A phenylalanine on a helix of isopentenyl-diphosphate Delta-isomerase from Corynebacterium marked the site where a 72-residue minibinder was modelled. Nothing here was measured: every structure and every effect on binding was computed.

Target sequence: MTDVVVLSDPLGNPIGTALKATVHTTDTPLHLAFSCYVFNTQGQLLITRRALGKKTWPGVWTNSACGHLAPKESAREAVLRWVPHELGVSRVEDLCVGIADFEYKATDSSGVVEWEICPVFMALCEEEINPEKSEVDSFSWVHPAQLFDAVDATPFVFSPWMVKQLRDENFRAKLRDFATKHCR

Starting binder: QRDLDEYDEDDPEDVLDLFELLVEKFREVGGLAARLAADFAESVVEASKAKIEVVLEYRDEAKQAIEYLKKQ

Backbone model:
Amino acid sequence: MTDVVVLSDPLGNPIGTALKATVHTTDTPLHLAFSCYVFNTQGQLLITRRALGKKTWPGVWTNSACGHLAPKESAREAVLRWVPHELGVSRVEDLCVGIADFEYKATDSSGVVEWEICPVFMALCEEEINPEKSEVDSFSWVHPAQLFDAVDATPFVFSPWMVKQLRDENFRAKLRDFATKHCR
Amino acid sequence: QRDLDEYDEDDPEDVLDLFELLVEKFREVGGLAARLAADFAESVVEASKAKIEVVLEYRDEAKQAIEYLKKQ
């Protein structure tokens, strides 16, 4: 049961662990995570609203799923383990890197800090989702162009990591291409 | 109803009333950005039910919401 996060040096090398239950404070250490953007076959990208019981950024709109790496786990392995669990599906397909080198540090409204090395992935899900209610309050399938416009117009309703990720025009292009690739 | 700029930002009751008004105003605008913003504002209102002072943590977001609505 003891859930840990993997602490990291600035280069992404593991340097130890910390208890997940207590790692997030006003002085959170750098640790390893991922973000994932999940698509359906209708050209749409899943955004989720964080459950109101989450310690950080409760009720905030964000990418499809995020999670922490387990000890000795690659980011790719973490995505394939966690994303199906969070979204209540069997698997995701065609896992691709969107942003290989992404790091962010942010403070939520309550003063709690997040600080992660957090590569960003894209994946396909052909299944109907049934997200874990402890993680996801609600969700929406949106076309990438609509999402980009919304993030530009009302960034304050989205997670800071999503806002920063979507400032990257190269990443926006990859998201559009991925949506088109799988659109039937 | 009340002007979006007519509230005491240090009074939790005023800030809560503002967020309730923001939900209404965002729903009137429509479209994806406004819908997601309305959901966010509802989250702030819901969080305040346990401890009203929580709304004060969202004052910056309220100001940004007002600026967005003025452009609509």

That phenylalanine, target F156, lay against the binder's helix 3, which also reached target S109 and S110. Helix 2 placed binder L36 on target I47, W61 and F158, and binder F40 on target V60 and V157. All substitutions below were in the binder, and each variant was built from and compared with the best design so far.

## Variant 1

With R35E/A37L/E57K/A65G, the binder was expected to bind far less tightly. The larger L37 reached target F156 and V157, but G65, lacking a side chain, only grazed F156, and K57 gave up most of the glutamate's contact with target S109 and S110. E35 found no steady partner. Binder F40 also lost target V157. Glycine tends to destabilize helices and may have added to the cost.

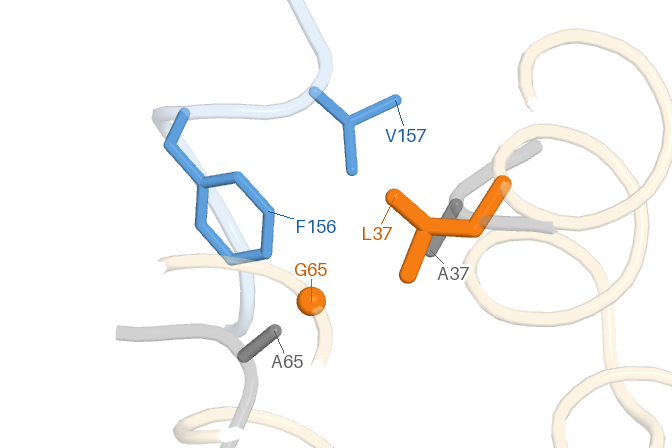
A37L and A65G beside target F156 and V157, with old side chains in gray, new ones in orange and target residues in blue. Throughout, dashed lines are the polar contacts of just the one model drawn; the text counts only contacts that most of the models share.

## Variant 2

Edited by D39E/Y58H, the binder was predicted to bind less strongly. D39 had rested on target R49 and W61, with a backbone hydrogen bond to R49; the longer glutamate hardly met either. H58 drew back from target S109. Binder L36 lost target I47 and its backbone hydrogen bond to W61, suggesting that helix 2 sat less snugly.

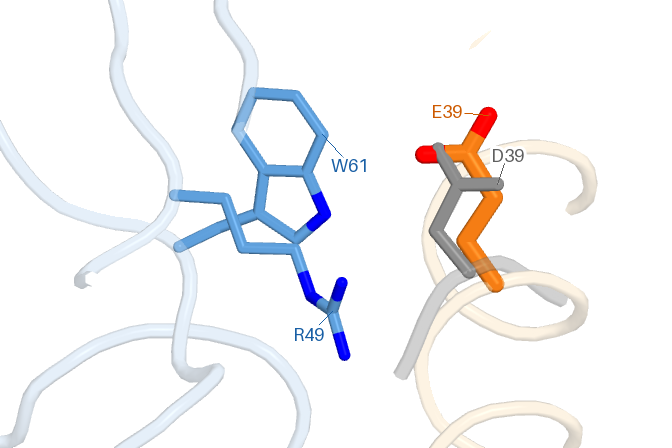
D39E with target R49 and W61.

## Variant 3

A37L/D39N/F40W/Y68R was expected to weaken the complex. N39 added a hydrogen bond to target W61, L37 reached target T154, F156 and V157, and W40 traded target V60 for F156, while R68 lost target A153. The binder shifted, gaining a salt bridge from its E42 to target R49 but lifting its L32 and A33 off target A150. The new contacts apparently did not repay those lost.

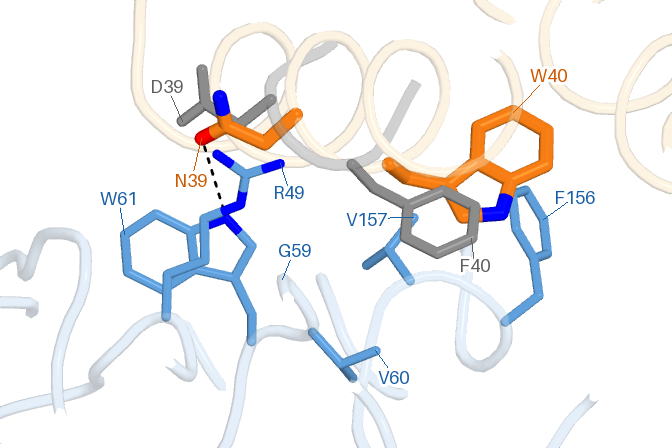
D39N and F40W among target R49, V60, W61, F156 and V157.

## Variant 4

Carrying E13D/E57Y, the modelled complex appeared more stable, and this became the best design so far. The glutamate at binder position 57 had simply leaned on target S109 and S110. Tyrosine packed against target P58, D108 and S110 and made hydrogen bonds to D108 and the backbone of target W57, while its own backbone bonded to S109. A ring tipped with a hydroxyl can pack and bond at once, and it removed a negative charge near D108. Position 13 had no steady contact either way, so tyrosine was the likelier cause, although it was not tested alone.

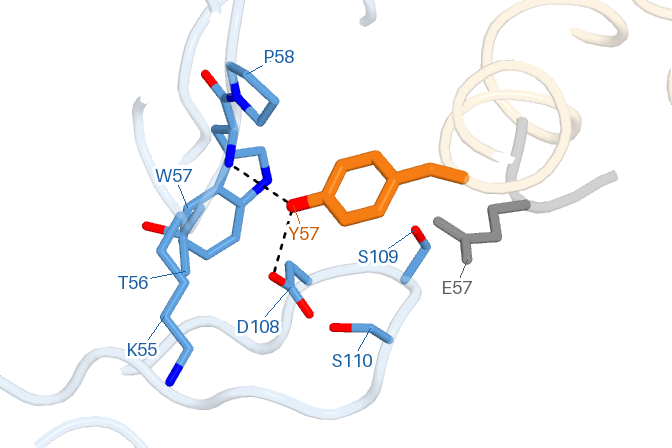
E57Y with target W57, P58, D108, S109 and S110.

## Variant 5

Modeling suggested that, upon I52V/E61Q, the binder lost affinity. Loop position 52 stayed clear of the target, and Q61 lay on target F156 as the glutamate had. The contacts did not explain the loss.

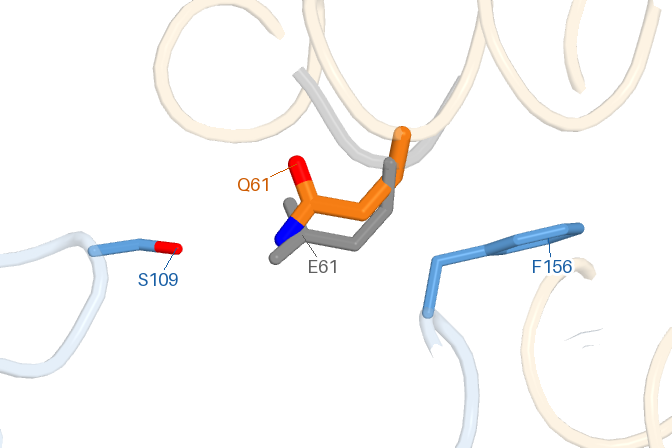
E61Q near target S109 and F156.

## Variant 6

With I52V/V54D, binding was predicted to be less tight. Neither position held the target before or after, yet binder E61 lost target F156. Replacing a nonpolar valine with a charged aspartate may have unsettled helix 3.

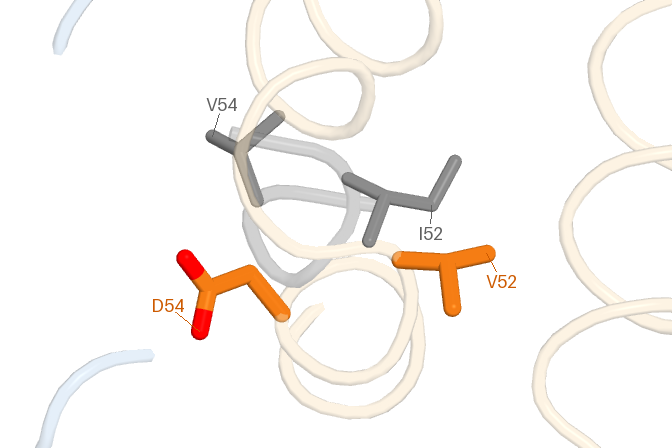
I52V and V54D, with no target residue close enough to be drawn.

## Variant 7

Once edited by D39N/F40Q/Y57W/Y68F, the binder was expected to bind far less strongly. N39 and F68 kept their predecessors' contacts. Q40, however, only brushed target G59, V60 and V157, a largely nonpolar patch that the phenyl ring had covered. Tryptophan at position 57 lost target P58 and both of tyrosine's side-chain hydrogen bonds, so an aromatic ring alone seemed insufficient there.

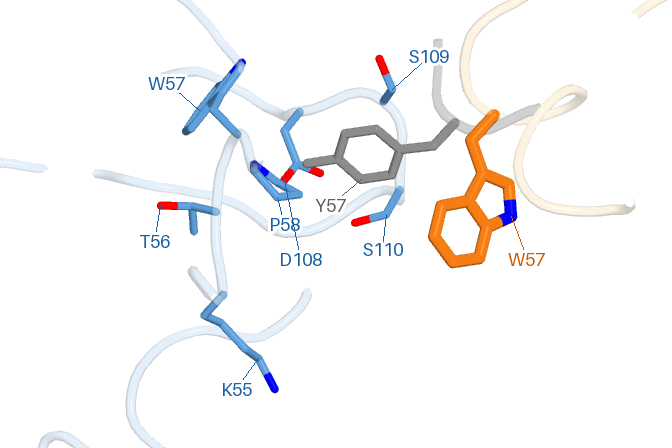
Y57W with target W57, P58, D108, S109 and S110.

## Variant 8

I52V/Y68W was predicted to leave the strength of the complex about unchanged, and it was not carried forward. Y68 had packed on target A153, T154 and F156. Tryptophan kept the latter two and hydrogen-bonded to the backbone of A153, plausibly an even exchange. V52 again had no steady contact.

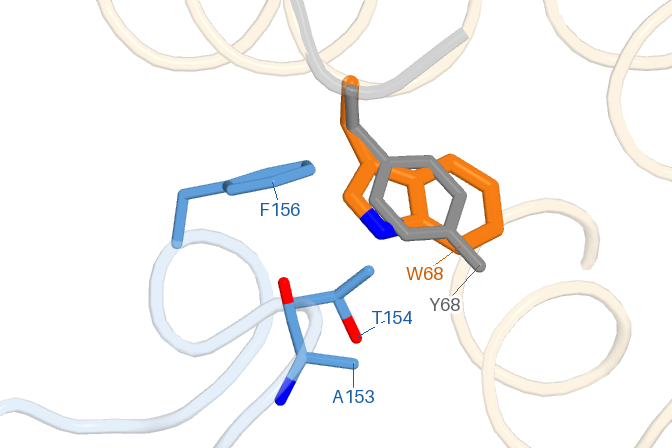
Y68W beside target A153, T154 and F156.

## Variant 9

Carrying D39M/Y57N/E61H/Y68S, the computed complex appeared far less stable. The binder could not be placed reliably, so its new contacts were unknown. Small polar groups had replaced both tyrosines, probably forfeiting their packing on target P58 and F156, while the residues facing target W61 and F156 from positions 39 and 61 changed too.

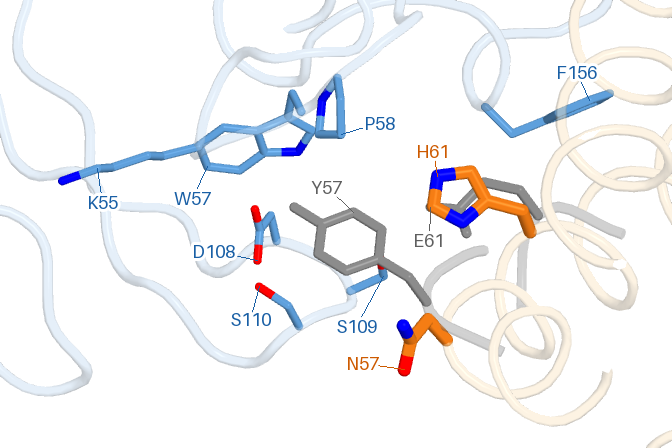
Y57N and E61H near target P58, D108, S109 and F156.

## Variant 10

Modeling suggested a large loss of affinity upon A33R/L36Y/S43W/A47F, with no dependable binding geometry. Every substitution enlarged a helix 2 residue already against the target: A33 on A150, L36 on I47, W61 and F158, S43 bonded to the G59 backbone, and A47 on L52. Crowding was a reasonable explanation.

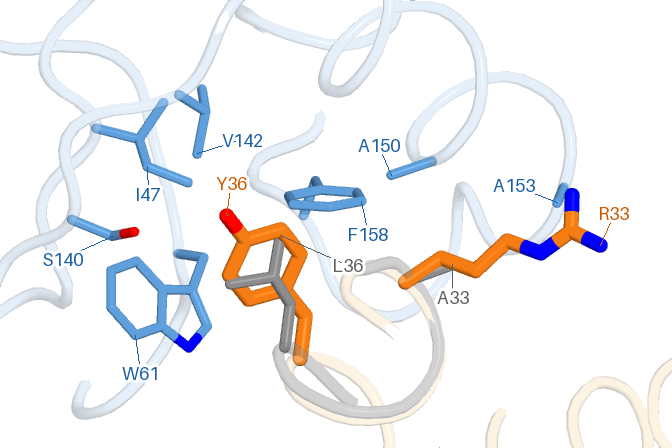
L36Y and A33R near target I47, W61, A150 and F158.

## Variant 11

With F26N/D39A/E61Q/Y68L, the binder was expected to bind much less tightly, and its position became uncertain. Binder F26, E61 and Y68 had all touched target F156, and D39 had touched target W61. Removing both aromatic neighbours of F156 may have left its ring poorly covered.

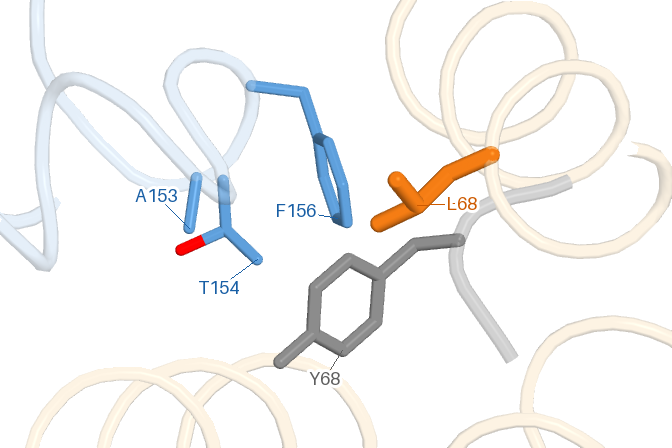
Y68L with target A153, T154 and F156.

## Variant 12

Edited by D39W/S43L/Y57N/Q64M, the binder was predicted to bind far less strongly. W39 spread over target R49, W61 and S138, and M64 stayed on target F156. But L43 could not repeat serine's hydrogen bond to target G59, and N57 kept only a bond to the target S109 backbone. Binder L36 also lost target I47 and its bond to W61. Added bulk on helix 2 apparently could not replace these interactions.

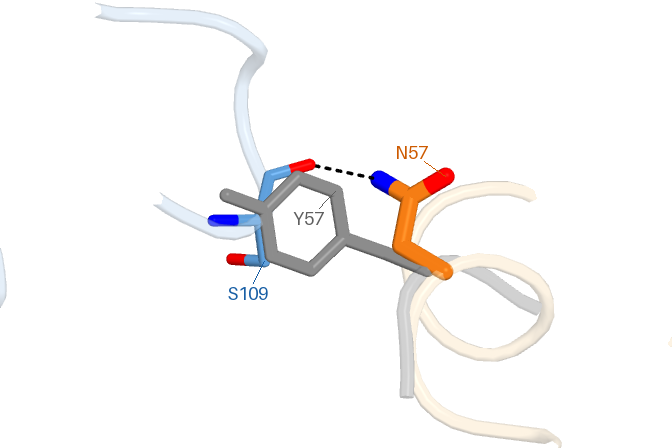
Y57N near target S109, with the old binder laid onto the new pose.

## Variant 13

A37E/F40Y was expected to weaken the complex greatly, and no trustworthy arrangement emerged. A37 had lain at the edge of target V157, and F40 on target G59, V60 and V157. A charge and a hydroxyl beside this nonpolar surface could each be costly to bury.

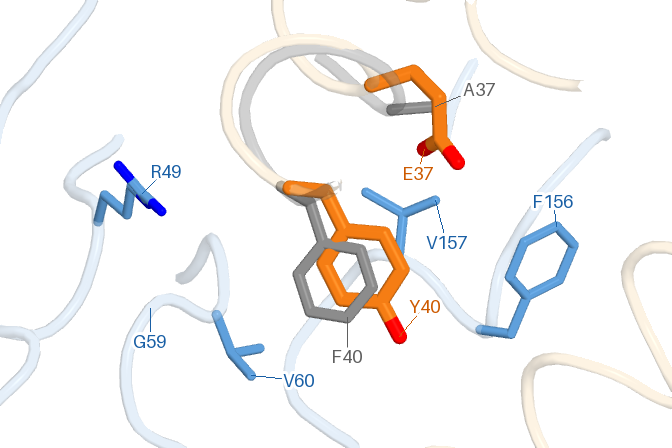
F40Y and A37E near target G59, V60, F156 and V157.

## Variant 14

Carrying L36Q/S43T/Q64R/Y68N, the modelled complex appeared much less stable, and the binder's placement was unresolved. Glutamine put a polar amide where leucine had met target I47, W61 and F158, a likely mismatch. The other substitutions altered the serine bonded to target G59 and residues lying on target F156, so the cause could not be singled out.

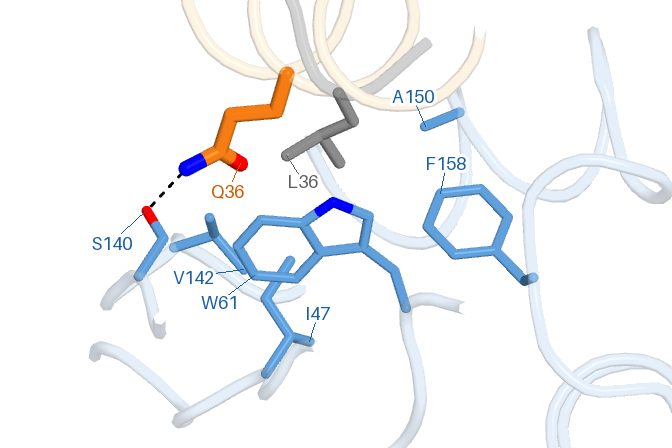
L36Q among target I47, W61 and F158.

## Variant 15

Modeling suggested that, upon D39I/F40N, the binder lost much of its affinity. I39 added packing on target R49, and N40 hydrogen-bonded to target R49, W61 and the V157 backbone. However, the phenyl ring's packing was gone, and binder E46 and E61 lost target L52 and F156, respectively. Hydrogen bonds, which must compete with water, seemed a poor replacement for nonpolar contact here.

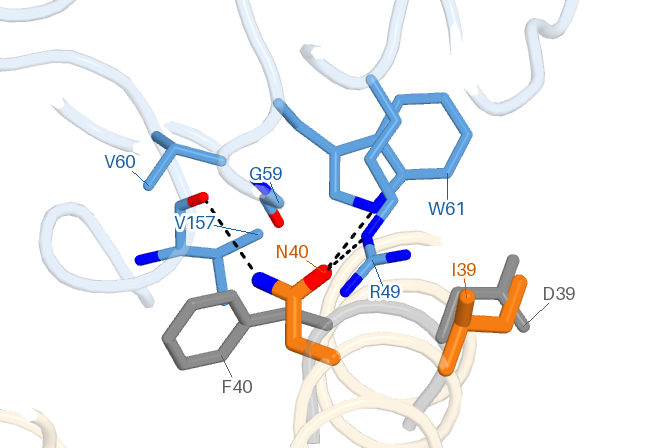
F40N and D39I with target R49, G59, V60, W61 and V157.

## Variant 16

With A33K/Y57R, the binder was expected to bind less tightly. K33 kept target A150, reached A153 and formed a salt bridge with D149. R57 retained only its backbone hydrogen bond to target S109 and did not pair with D108 despite their opposite charges. Losing tyrosine's fit probably outweighed the new salt bridge.

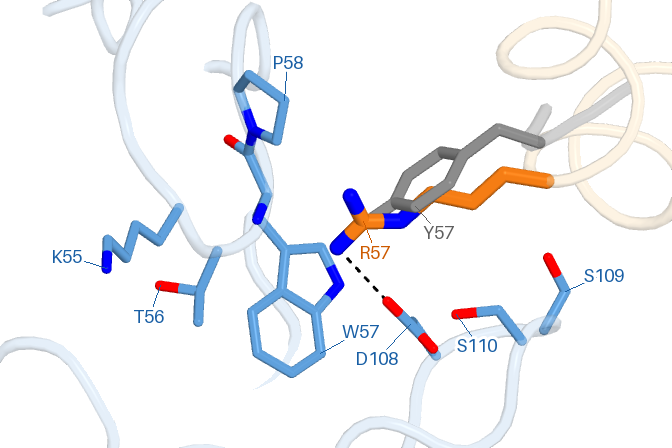
Y57R with target W57, P58, D108 and S109.

## Variant 17

Edited by F26Y/E46K/Y57F/E61D, the binder was predicted to bind far less strongly. Without the hydroxyl, F57 lost the hydrogen bonds to target D108 and W57 as well as the packing on P58. Y26 and K46 scarcely reached target F156 and L52, respectively, and the shorter D61 left F156 to bond with target S109. The losses were too widespread to assign to one substitution.

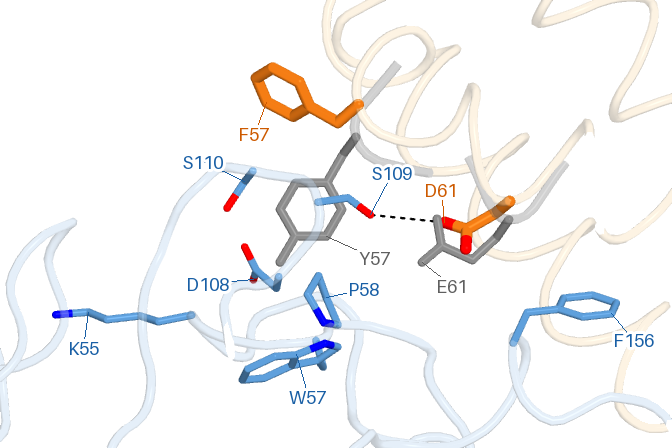
Y57F and E61D near target W57, P58, D108, S109 and F156.

## Variant 18

E9L/R35A/V55P/Y68W was expected to strengthen the complex, and it was adopted. W68 again hydrogen-bonded to the target A153 backbone and packed on T154 and F156. A35 gave up arginine's hydrogen bond to target S140, and positions 9 and 55 remained without steady contacts. Binder S43 gained packing on target R49, and binder Y57 on target W57. Since Y68W had brought no gain alongside I52V, the other substitutions may have helped indirectly, perhaps with proline setting the start of helix 3.

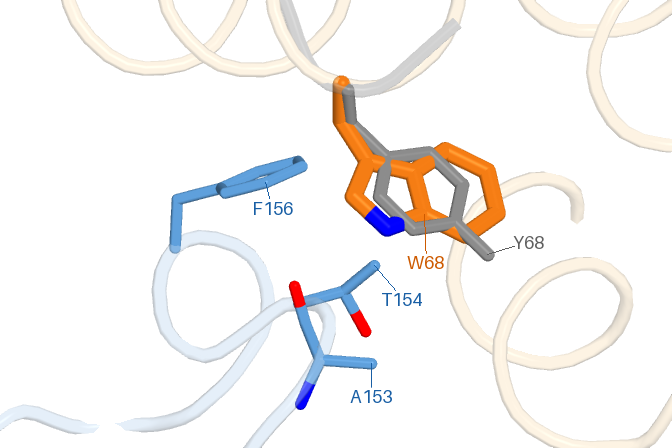
Y68W with target A153, T154 and F156.

## The final design

Variant 18 was the best overall. It carried E9L/E13D/R35A/V55P/E57Y/Y68W and was predicted to bind far better than the starting binder, with a confidently modelled interface.

Final binder: QRDLDEYDLDDPDDVLDLFELLVEKFREVGGLAAALAADFAESVVEASKAKIEVPLYYRDEAKQAIEWLKKQ

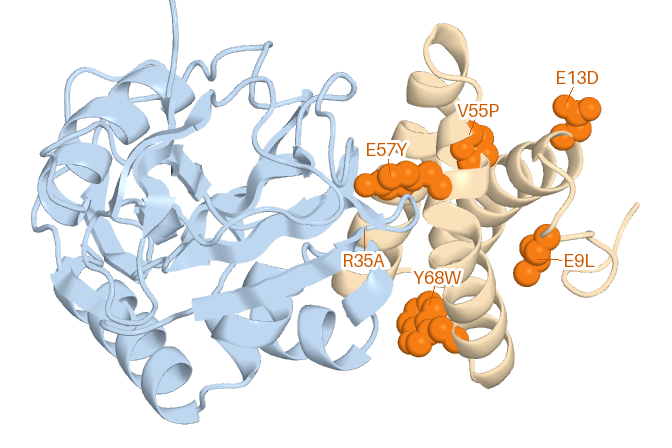
The whole final complex, with the target in pale blue, the binder in pale orange and side chains that differ from the start as orange spheres.

Because substitutions came in groups, preferences at single positions remained inferences. On helix 2, the predictions favored leucine at binder position 36 against target I47, W61 and F158, and phenylalanine at 40 over target G59, V60 and V157. Compact residues suited their neighbours: alanine at 33 and 37, aspartate at 39 and serine at 43.

On helix 3, the predictions favored tyrosine at binder position 57, with its ring on target P58 and its hydroxyl available to target D108 and the W57 backbone. Target F156 was best enclosed by binder F26, E61, Q64, A65 and tyrosine or tryptophan at 68. They argued against polar groups at 36 and 40, added bulk along the contact face of helix 2, and giving up the tyrosine at 57, even in exchange for new hydrogen bonds or salt bridges elsewhere.